# Reading a nanobody interface, replacement by replacement

The starting design is a 120-residue nanobody that sets all three CDR loops against a patch of helices and loops on its target, a sulfotransferase domain-containing protein from an Acidobacteriota bacterium.

Target sequence: MAQMLDTKTNKWYDITDQKMLIVVGPQGSGNHVWAKILGLHPKVYGWQALQKKYWEAHHYEPFAKAWDDPTTLTFPKPNKCKNFVTSCSIPYVYKGGHRVPPILEFIKIVSEVHHVKPIIAVISRDKNIIELQQERVRGKITLNDVHRAIDEITEGYPDLHIHFLNYESLYLWRKDYLKSINDEIDFPIAWWDVKSIDKILESNANAKYIIDPGPQELDKVVGKTYGDSLNV

Starting nanobody: QVQLQESGGGLVQAGGSLRLSCAASGSNFIVHEMGWYRQAPGKEREQVAGINHAGFTDYADSVKGRFTISRDNDTVYLQMNSLKPEDTAVYYCAAEVLPDDDDDEPKPYWGQGTQVTVSS

Structure prediction before any mutation:
């Protein structure tokens, strides 16, 4: 493994080939669906045990606990575990309330402390659908938090490219869209796993709950109806 | 290189059960999907059941409710219950193995086949 000199500390450190795809997006944008899809590839570490459980609350999702405090983030030794995925909505549910995730600190810990290459993706979806879902579930609209987070990333890491993952394109084009993303980013995506992709998209019927479900059922279906609030 | 080792075939009376197993072995390989295919004399090879690394399963309509596929790491099992004479075939284990290049589709590997014969 090659080494590089840190000119601030005058110490050598190992260059890794480890990568982390960091997926963020507004609540209601499909973070949970995207996390399941991006965790399908067998070379993506930590998701195999969770593939069938994604409709449930998940404090077991890889790296989810680190969004509360990025300094707790750890990575396995690089020789076998090179590709990681984490997802967090902006804002996310935290201890009975809502919190804007510390994205800039998360990127810093990944890249500067662990020397893992960060790859940033932001989920895009029709603004009107997101706002409708946010008002029904939370009584407020939070898209400005996403815009501020993008600005923070751009200011803090101006050389870091932000990739956009489109929710509607995923559902309409499935394999073909995922192949195009795989060609664009340097990260393993299981675009060829049609059986798993179809089952995930059909099981995560986020879009069918855009219609008003009635007030008394919102609390029961929040994590299942409007996407990924349970997986941050 | 991946090698597939099958076991569990044989002769059974209608209504009976058999359990097939297949182990993938080799070095530096990742198996994406494992499954079973079958070929009766004079017919095309058809998929019976598949299970991928994430645990998603698929079954031919003709075996749903009677056959169960399961997987433990790189070993796949097919539990065949309520067997019918129409299930008589050579059963082949198949594995789809990931190439070194993450951009390429998995490549298929096949076992030698094991005969299952269901008598009336």
């Amino acid at each position: 493994m090659a080494q590089m000199l840190d000119t601030k500390t005058n110490k050598w450190y190992d260059i890794t080939d480890q990568k982390m795809l960091i997926v963020v997006g507004p609540q209601g944008s499909g973070n949970h669906v995207w996390a399941k899809i991006l965790g399908l590839h067998p070379k993506v570490y930590g998701w195999q045990a969770l593939q069938k459980k994604y409709w449930e609350a998940h404090h077991y999702e890889p790296f989810a606990k680190a969004w509360d405090d990025p300094t707790t983030l750890t990575f396995p030794k690089p020789n076998k575990c090179k590709n990681f995925v984490t997802s967090c909505s902006i804002p996310y549910v935290y201890k009975g309330g809502h919190r804007v995730p510390p994205i800039l600190e998360f990127i810093k810990i990944v890249s500067e402390v662990h020397h893992v290459k960060p790859i940033i993706a932001v989920i895009s979806r029709d603004k009107n659908i997101i706002e409708l879902q946010q008002e029904r579930v939370r009584g407020k609209i939070t898209l400005n938090d996403v815009h501020r987070a993008i600005d923070e990333i751009t200011e803090g890491y101006p050389d870091l490219h932000i990739h956009f993952l489109n929710y509607e394109s995923l559902y309409l084009w499935r394999k073909d869209y995922l192949k195009s993303i795989n060609d664009e980013i340097d990260f393993p995506i299981a675009w060829w796993d049609v059986k798993s992709i179809d089952k995930i998209l059909e099981s995560n019927a986020n879009a069918k709950y855009i219609i008003d479900p009635g007030p008394q059922e919102l609390d029961k279906v929040v994590g299942k109806t409007y996407g990924d609030s349970l997986n941050v | 290189q991946v090698q597939l080792q099958e076991s569990g075939g044989g002769l059974v009376q209608a209504g009976g059960s058999l359990r097939l197993s297949c182990a993938a072995s080799g070095s530096n390989f990742i198996v994406h999907e494992m499954g079973w295919y079958r070929q009766a004399p004079g017919k095309e090879r058809e998929q019976v059941a598949g299970i991928n690394h994430a645990g998603f399963t698929d079954y031919a309509d003709s075996v749903k409710g009677r056959f169960t596929i399961s997987r433990d790491n790189d070993t796949v099992y097919l539990q065949m219950n309520s067997l019918k004479p129409e299930d008589t075939a050579v059963y082949y284990c198949a594995a789809e193995v990931l190439p070194d290049d993450d951009d390429d589709e998995p490549k298929p590997y096949w076992g030698q086949g094991t005969q299952v014969t269901v008598s009336s």

Numbering runs sequentially along each chain and follows no antibody scheme. Every structure here is computed, and every effect on binding is a judgement about a predicted interface, with nothing measured.

In CDR1, His32 rests on the target's Trp192 and Asp193, while Glu33 pairs with its Lys195. In CDR2, His53 hydrogen-bonds to the backbone of target Leu40, Ala54 touches target Gln51, and Phe56 lies along the target helix bearing Ser196, Lys199 and Ile200. The acidic CDR3 reaches target Lys43 and Asn182 and gathers around target Trp192. This design is our first incumbent, the best so far, on which the next variant is built.

## Trial 1: L98F

What does L98F do to complex formation? It is predicted to disfavour it, so the incumbent stays. Binder Leu98, in CDR3, sits against target Pro42 and Trp192. The larger, stiffer ring may fit poorly there, but the variant cannot be placed reliably enough to tell.

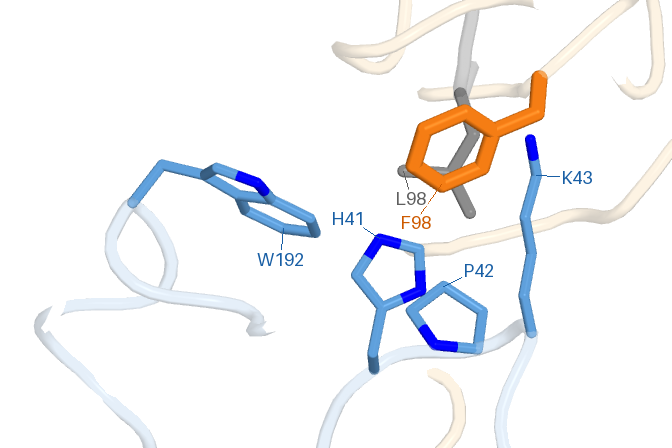
L98F beside target Pro42 and Trp192, with the old side chain gray, the new one orange and target residues blue. Each close-up shows one of several predicted models, with close polar atoms joined by dashes; the description keeps to bonds found in a majority of the models.

## Trial 2: N52D

Does N52D gain or lose affinity? It loses predicted affinity and is dropped. Binder Asn52, in CDR2, hydrogen-bonds to target Asp193 and Ser196. The variant's pose is uncertain, but a likely problem is that aspartate gives up the amide donor and brings negative charge next to Asp193.

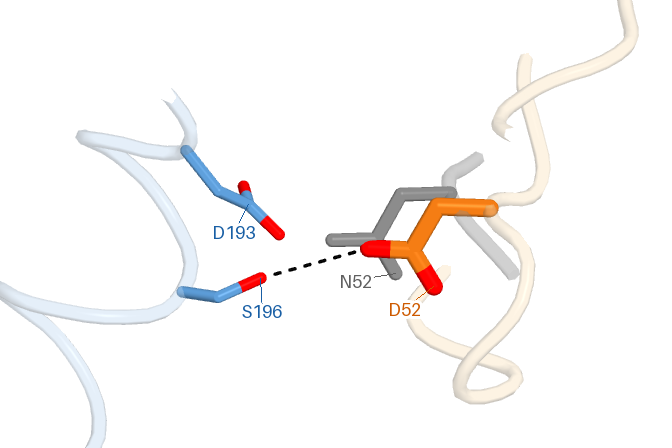
N52D with target Asp193 and Ser196.

## Trial 3: H32Y

Is H32Y worse at binding than the incumbent? No, it is predicted to be about equivalent, and the incumbent stays. Tyrosine might lie against target Trp192 and Asp193 as the histidine ring does, though no dependable pose confirms this.

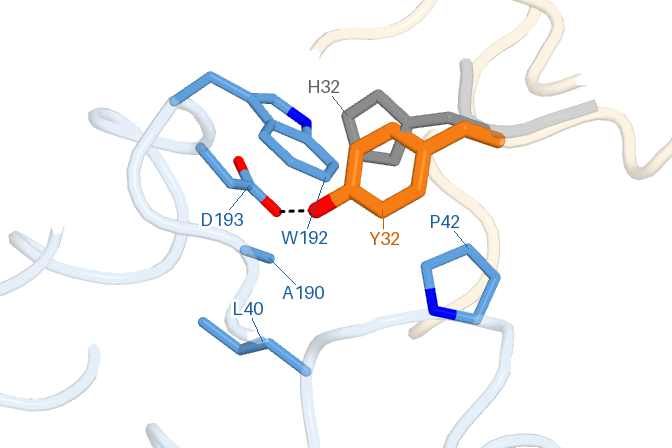
H32Y near target Pro42, Trp192 and Asp193.

## Trial 4: H32N and F56W

Is binding stronger or weaker with H32N and F56W? Neither: it is computed to be about equal, and the pair is not kept. Binder Asn32 touches target Pro42 and Trp192, leaving Asp193. Binder Trp56 retains phenylalanine's contacts and adds target Trp55, but the binder's Glu33 and Asp58 both lose hold of target Lys195. Gains and losses may cancel.

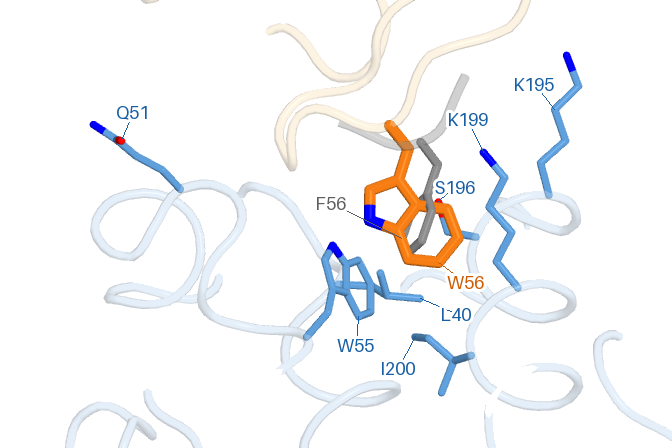
F56W among target Trp55, Ser196, Lys199 and Ile200.

## Trial 5: F56Y and P106L

How do F56Y and P106L affect recognition of the target? Recognition is expected to suffer, so neither is retained. One adds a hydroxyl to the ring beside target Ile200, and the other removes a CDR3 proline that rests on target Trp192 and may stiffen the loop. The variant has no trustworthy placement, and either could be responsible.

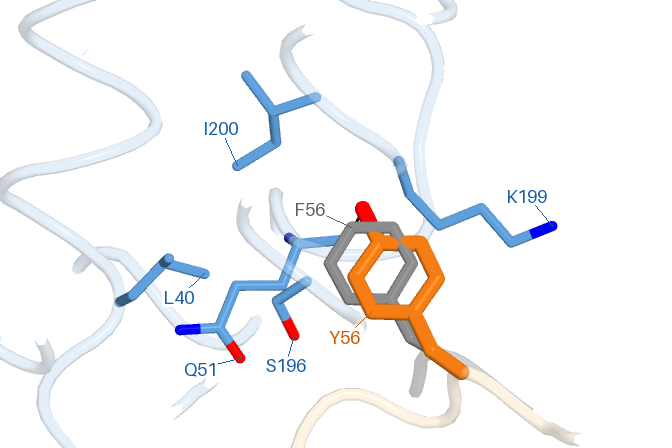
F56Y beside target Ser196, Lys199 and Ile200.

## Trial 6: D103V

What would you expect of D103V for complex formation? It is predicted to leave it essentially unaffected, and the incumbent stands. Binder Asp103 hydrogen-bonds to target Asn182, whereas valine only grazes Asn182 and Trp191. That bond seems to contribute little, as is common where water competes for polar groups.

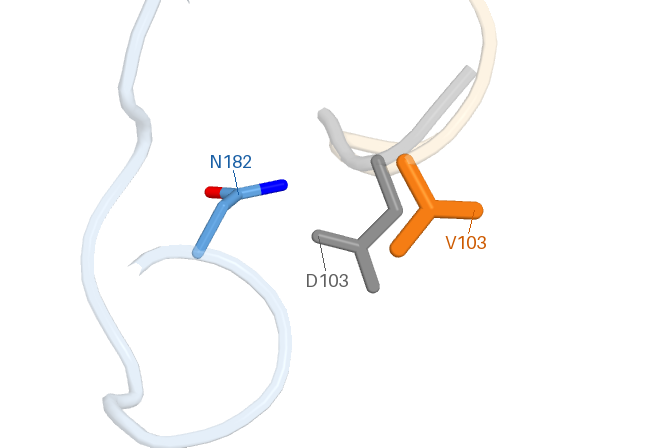
D103V with target Asn182.

## Trial 7: D102F and P106I

Is affinity gained or lost with D102F and P106I? Predicted affinity falls, and both are discarded. Binder Asp102 forms a salt bridge with target Lys43 and touches Pro188. Phenylalanine cannot supply that charge, and the proline against target Trp192 is gone again. Either loss could matter, but the new contacts are too uncertain to read.

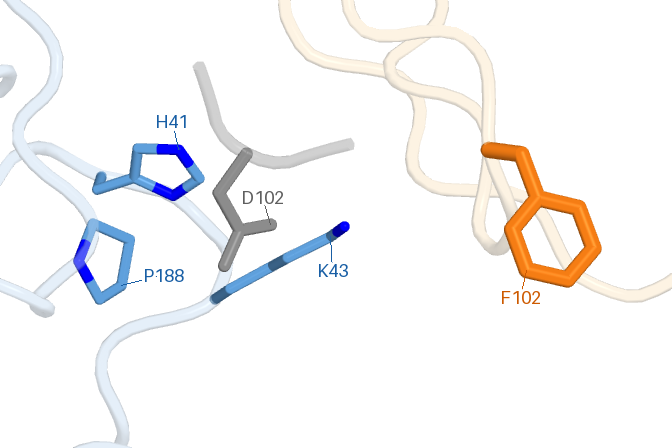
D102F, laid onto the earlier design's pose, with target His41, Lys43 and Pro188.

## Trial 8: A54L

Does A54L bind worse than the incumbent? No, it is predicted to bind far better, and it becomes the incumbent. Binder Ala54 reaches only target Gln51, while leucine extends to target Leu40, Trp47, Gln48 and Tyr54. The larger aliphatic group probably buries nonpolar surface that a methyl leaves uncovered.

The neighbours adjust too. Binder His32 gains contact with target Pro42 and a hydrogen bond to Asp193, while binder Asn52 loses its bond to that aspartate and Phe56 leaves target Lys199.

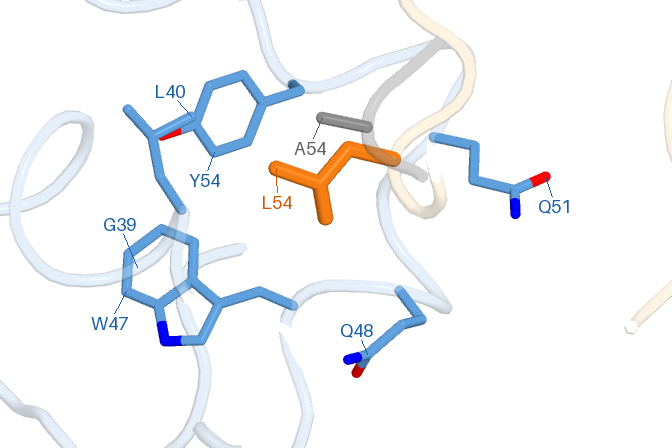
A54L among target Leu40, Trp47, Gln48, Gln51 and Tyr54.

## Trial 9: F56W and E105K

Stronger or weaker with F56W and E105K? Modelled binding is stronger, and both join Leu54 in the new incumbent. Binder Phe56 by now touches target Leu40, Tyr54, Trp55 and Ser196. Tryptophan gives up Trp55 but adds Lys199 and Ile200, its broad ring spanning more of the site.

Binder Lys105 lies on target Trp191 and Trp192 as glutamate does, and may ease repulsion within the acidic CDR3. Meanwhile binder Leu54 leaves target Leu40, Asp102 packs less against target Lys43 while keeping the salt bridge, and Asp103 approaches the like-charged target Asp183. Neither replacement is tested alone, so the credit belongs to the pair.

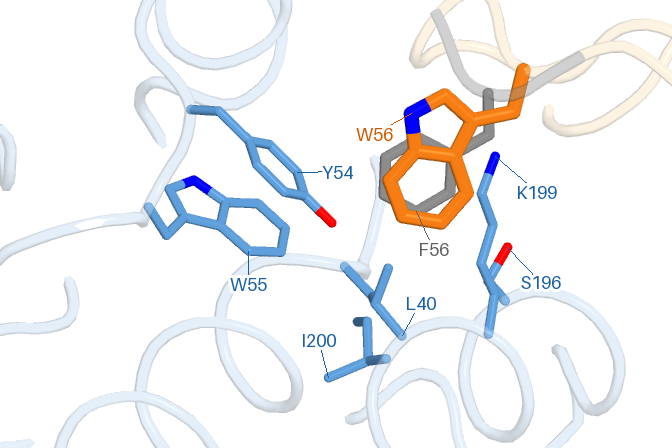
F56W with target Leu40, Tyr54, Trp55, Ser196, Lys199 and Ile200.

## Trial 10: L54N and D104T

What happens to recognition with L54N and D104T? It is predicted to suffer greatly, and the incumbent holds. Binder Leu54 rests on target Trp47, whereas polar asparagine meets Gln48 and Gln51 instead. Binder Trp56 shifts from target Leu40 towards Gln51 and Lys52, and the binder loses His32's hydrogen bond and Glu33's salt bridge. Position 104 hardly meets the target before or after, so the lost leucine is the likelier cause, though it is not isolated.

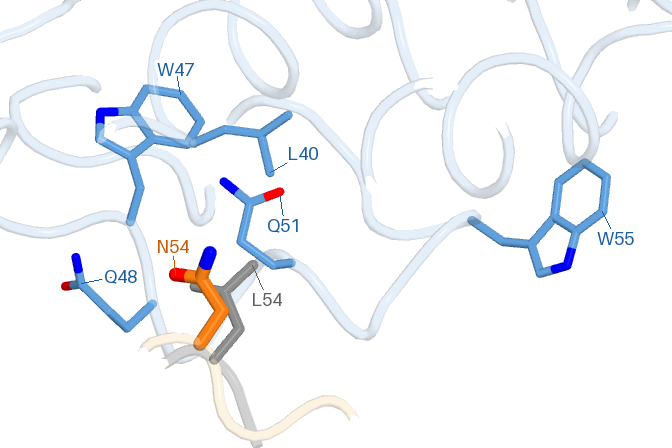
L54N near target Trp47, Gln48 and Gln51.

## Trial 11: I30V and L98F

Do I30V and L98F favour complex formation? They are predicted to disfavour it and are set aside. Binder Val30 keeps target Lys43 and adds Pro42, while binder Phe98 adds target Trp192 to His41, Pro42 and Lys43. However, binder Asp102 loses its salt bridge to Lys43, which may outweigh the extra packing. The result agrees with L98F alone.

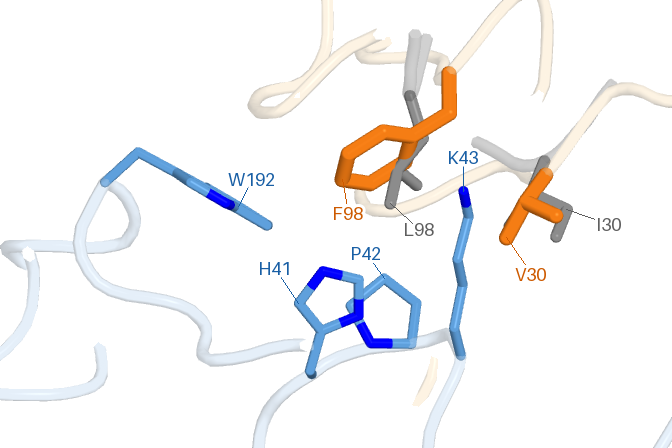
L98F and I30V with target His41, Pro42, Lys43 and Trp192.

## Trial 12: H32Y and P106S

Does affinity rise or fall with H32Y and P106S? Computed affinity falls, so the incumbent remains. Binder Tyr32 reproduces histidine's contacts, but Ser106 lacks proline's steady hold on target Trp192. CDR3 gains backbone hydrogen bonds to target Lys43 while losing its Leu98 packing and Asp102 salt bridge there, and binder Leu54 leaves target Trp47. Since H32Y alone looks neutral in the starting design, suspicion falls on removing the proline.

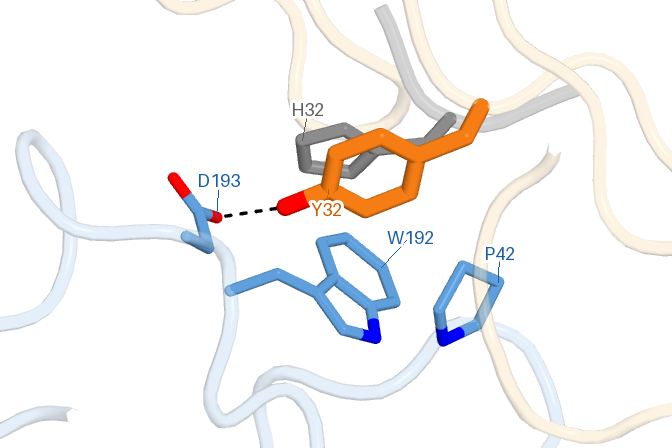
H32Y against target Pro42, Trp192 and Asp193.

## Trial 13: H32Y and W56F

Is the variant with H32Y and W56F a worse binder than the incumbent? Yes, it is predicted to be far worse and is dropped. Binder Phe56 retains only target Ser196 from tryptophan's broad footprint, and Tyr32 slips off target Trp192. The binder's Leu54 packing and Asp102 salt bridge also go, despite new contacts with target Pro42, Lys43 and Lys195. Phenylalanine serves in earlier incumbents, so the size of the loss may reflect the combination.

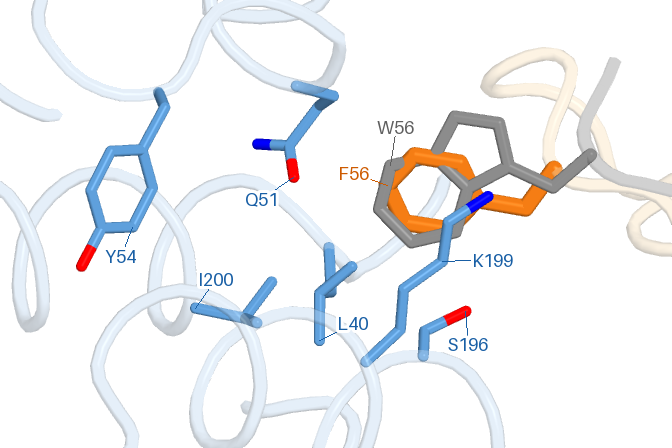
W56F with target Leu40, Tyr54, Ser196, Lys199 and Ile200.

## Trial 14: W56E and D104W

Which word fits binding with W56E and D104W, stronger or weaker? Much weaker, the prediction says, and neither is kept. Glutamate puts a charge where the binder's ring covers target Leu40, Tyr54 and Ile200, while position 104, which only skims target Trp191 and Trp192, becomes bulky. Both could hurt, but no reliable pose shows how.

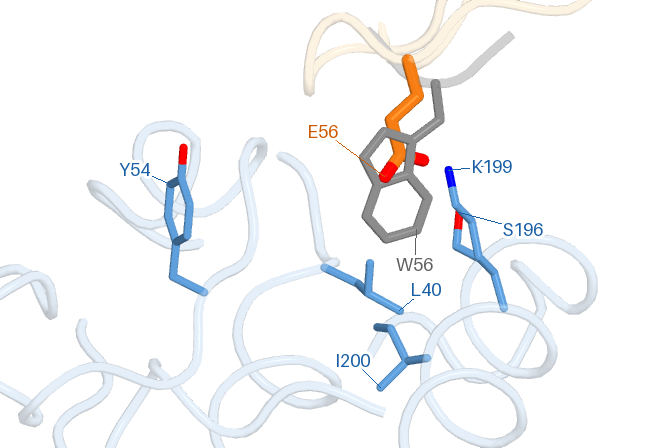
W56E among target Leu40, Tyr54, Lys199 and Ile200.

## Trial 15: L98I and D104N

How well is the target recognised with L98I and D104N? Modelled recognition suffers, and the incumbent stays. Binder Ile98 keeps target Pro42 but trades His41 and Lys43 for Trp192. Binder Asn104, at a previously marginal position, makes backbone hydrogen bonds with target His41 and Trp192, bonds to Lys43 and touches Pro188. Yet binder Asp102 again loses its salt bridge, and the new bonds apparently do not repay the rearrangement.

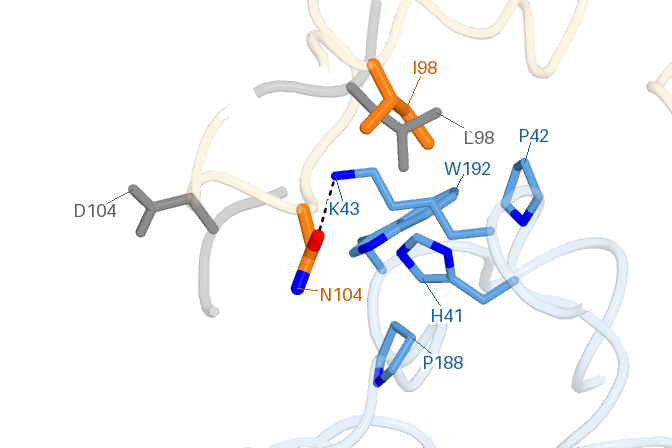
L98I and D104N with target His41, Pro42, Lys43, Pro188 and Trp192.

## Trial 16: W56Y and D58S

What do W56Y and D58S mean for complex formation? It is predicted to be disfavoured, so neither is adopted. Binder Tyr56 keeps only target Lys199, and Ser58 makes a hydrogen bond to target Lys195 where the incumbent's Asp58 makes a salt bridge. Reduced packing and the lost charge pair are both plausible costs, even though binder Leu54 regains target Leu40.

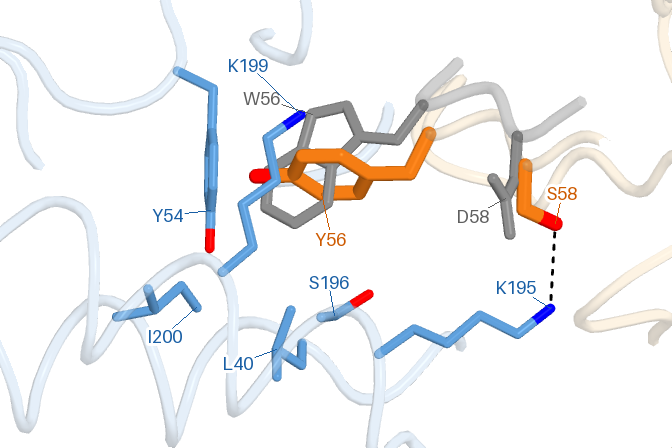
W56Y and D58S near target Leu40, Tyr54, Lys195 and Lys199.

## What this target wants from a binder

The best design overall comes from trial 9 and carries A54L, F56W and E105K. It is predicted to bind far better than the start, with moderate confidence in its modelled interface.

Final nanobody: QVQLQESGGGLVQAGGSLRLSCAASGSNFIVHEMGWYRQAPGKEREQVAGINHLGWTDYADSVKGRFTISRDNDTVYLQMNSLKPEDTAVYYCAAEVLPDDDDDKPKPYWGQGTQVTVSS

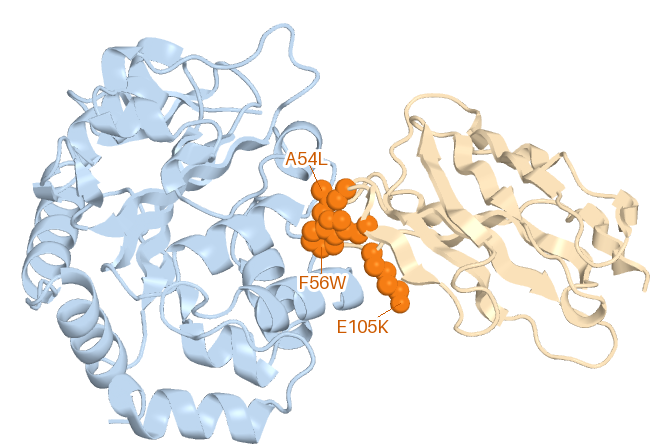
The final complex, target pale blue and binder pale orange, with the A54L, F56W and E105K side chains as orange spheres.

The predictions favour substantial nonpolar side chains in CDR2. Leucine at binder position 54, against target Trp47, has the clearest support, being the only gain from a single replacement. Tryptophan at 56, stretching from target Leu40 to Ile200, is favoured alongside Leu54 and Lys105, though all its evidence comes from paired replacements.

Around this core, the favoured design meets target lysines with acidic residues: binder Glu33 and Asp58 at Lys195, and Asp102 at Lys43. It keeps a neutral Asn52 by target Ser196, Leu98 against target Pro42, and His32 and Pro106 on target Trp192. Binder positions 32 and 103 appear tolerant, at least in the starting design.

The predictions discourage aspartate at binder position 52 and phenylalanine at 98. Less directly, they argue against a polar residue at 54, a smaller or charged one at 56, and replacing Pro106. Extra contacts alone are a poor guide, since variants that add them while breaking the salt bridge to target Lys43 are consistently predicted to bind worse.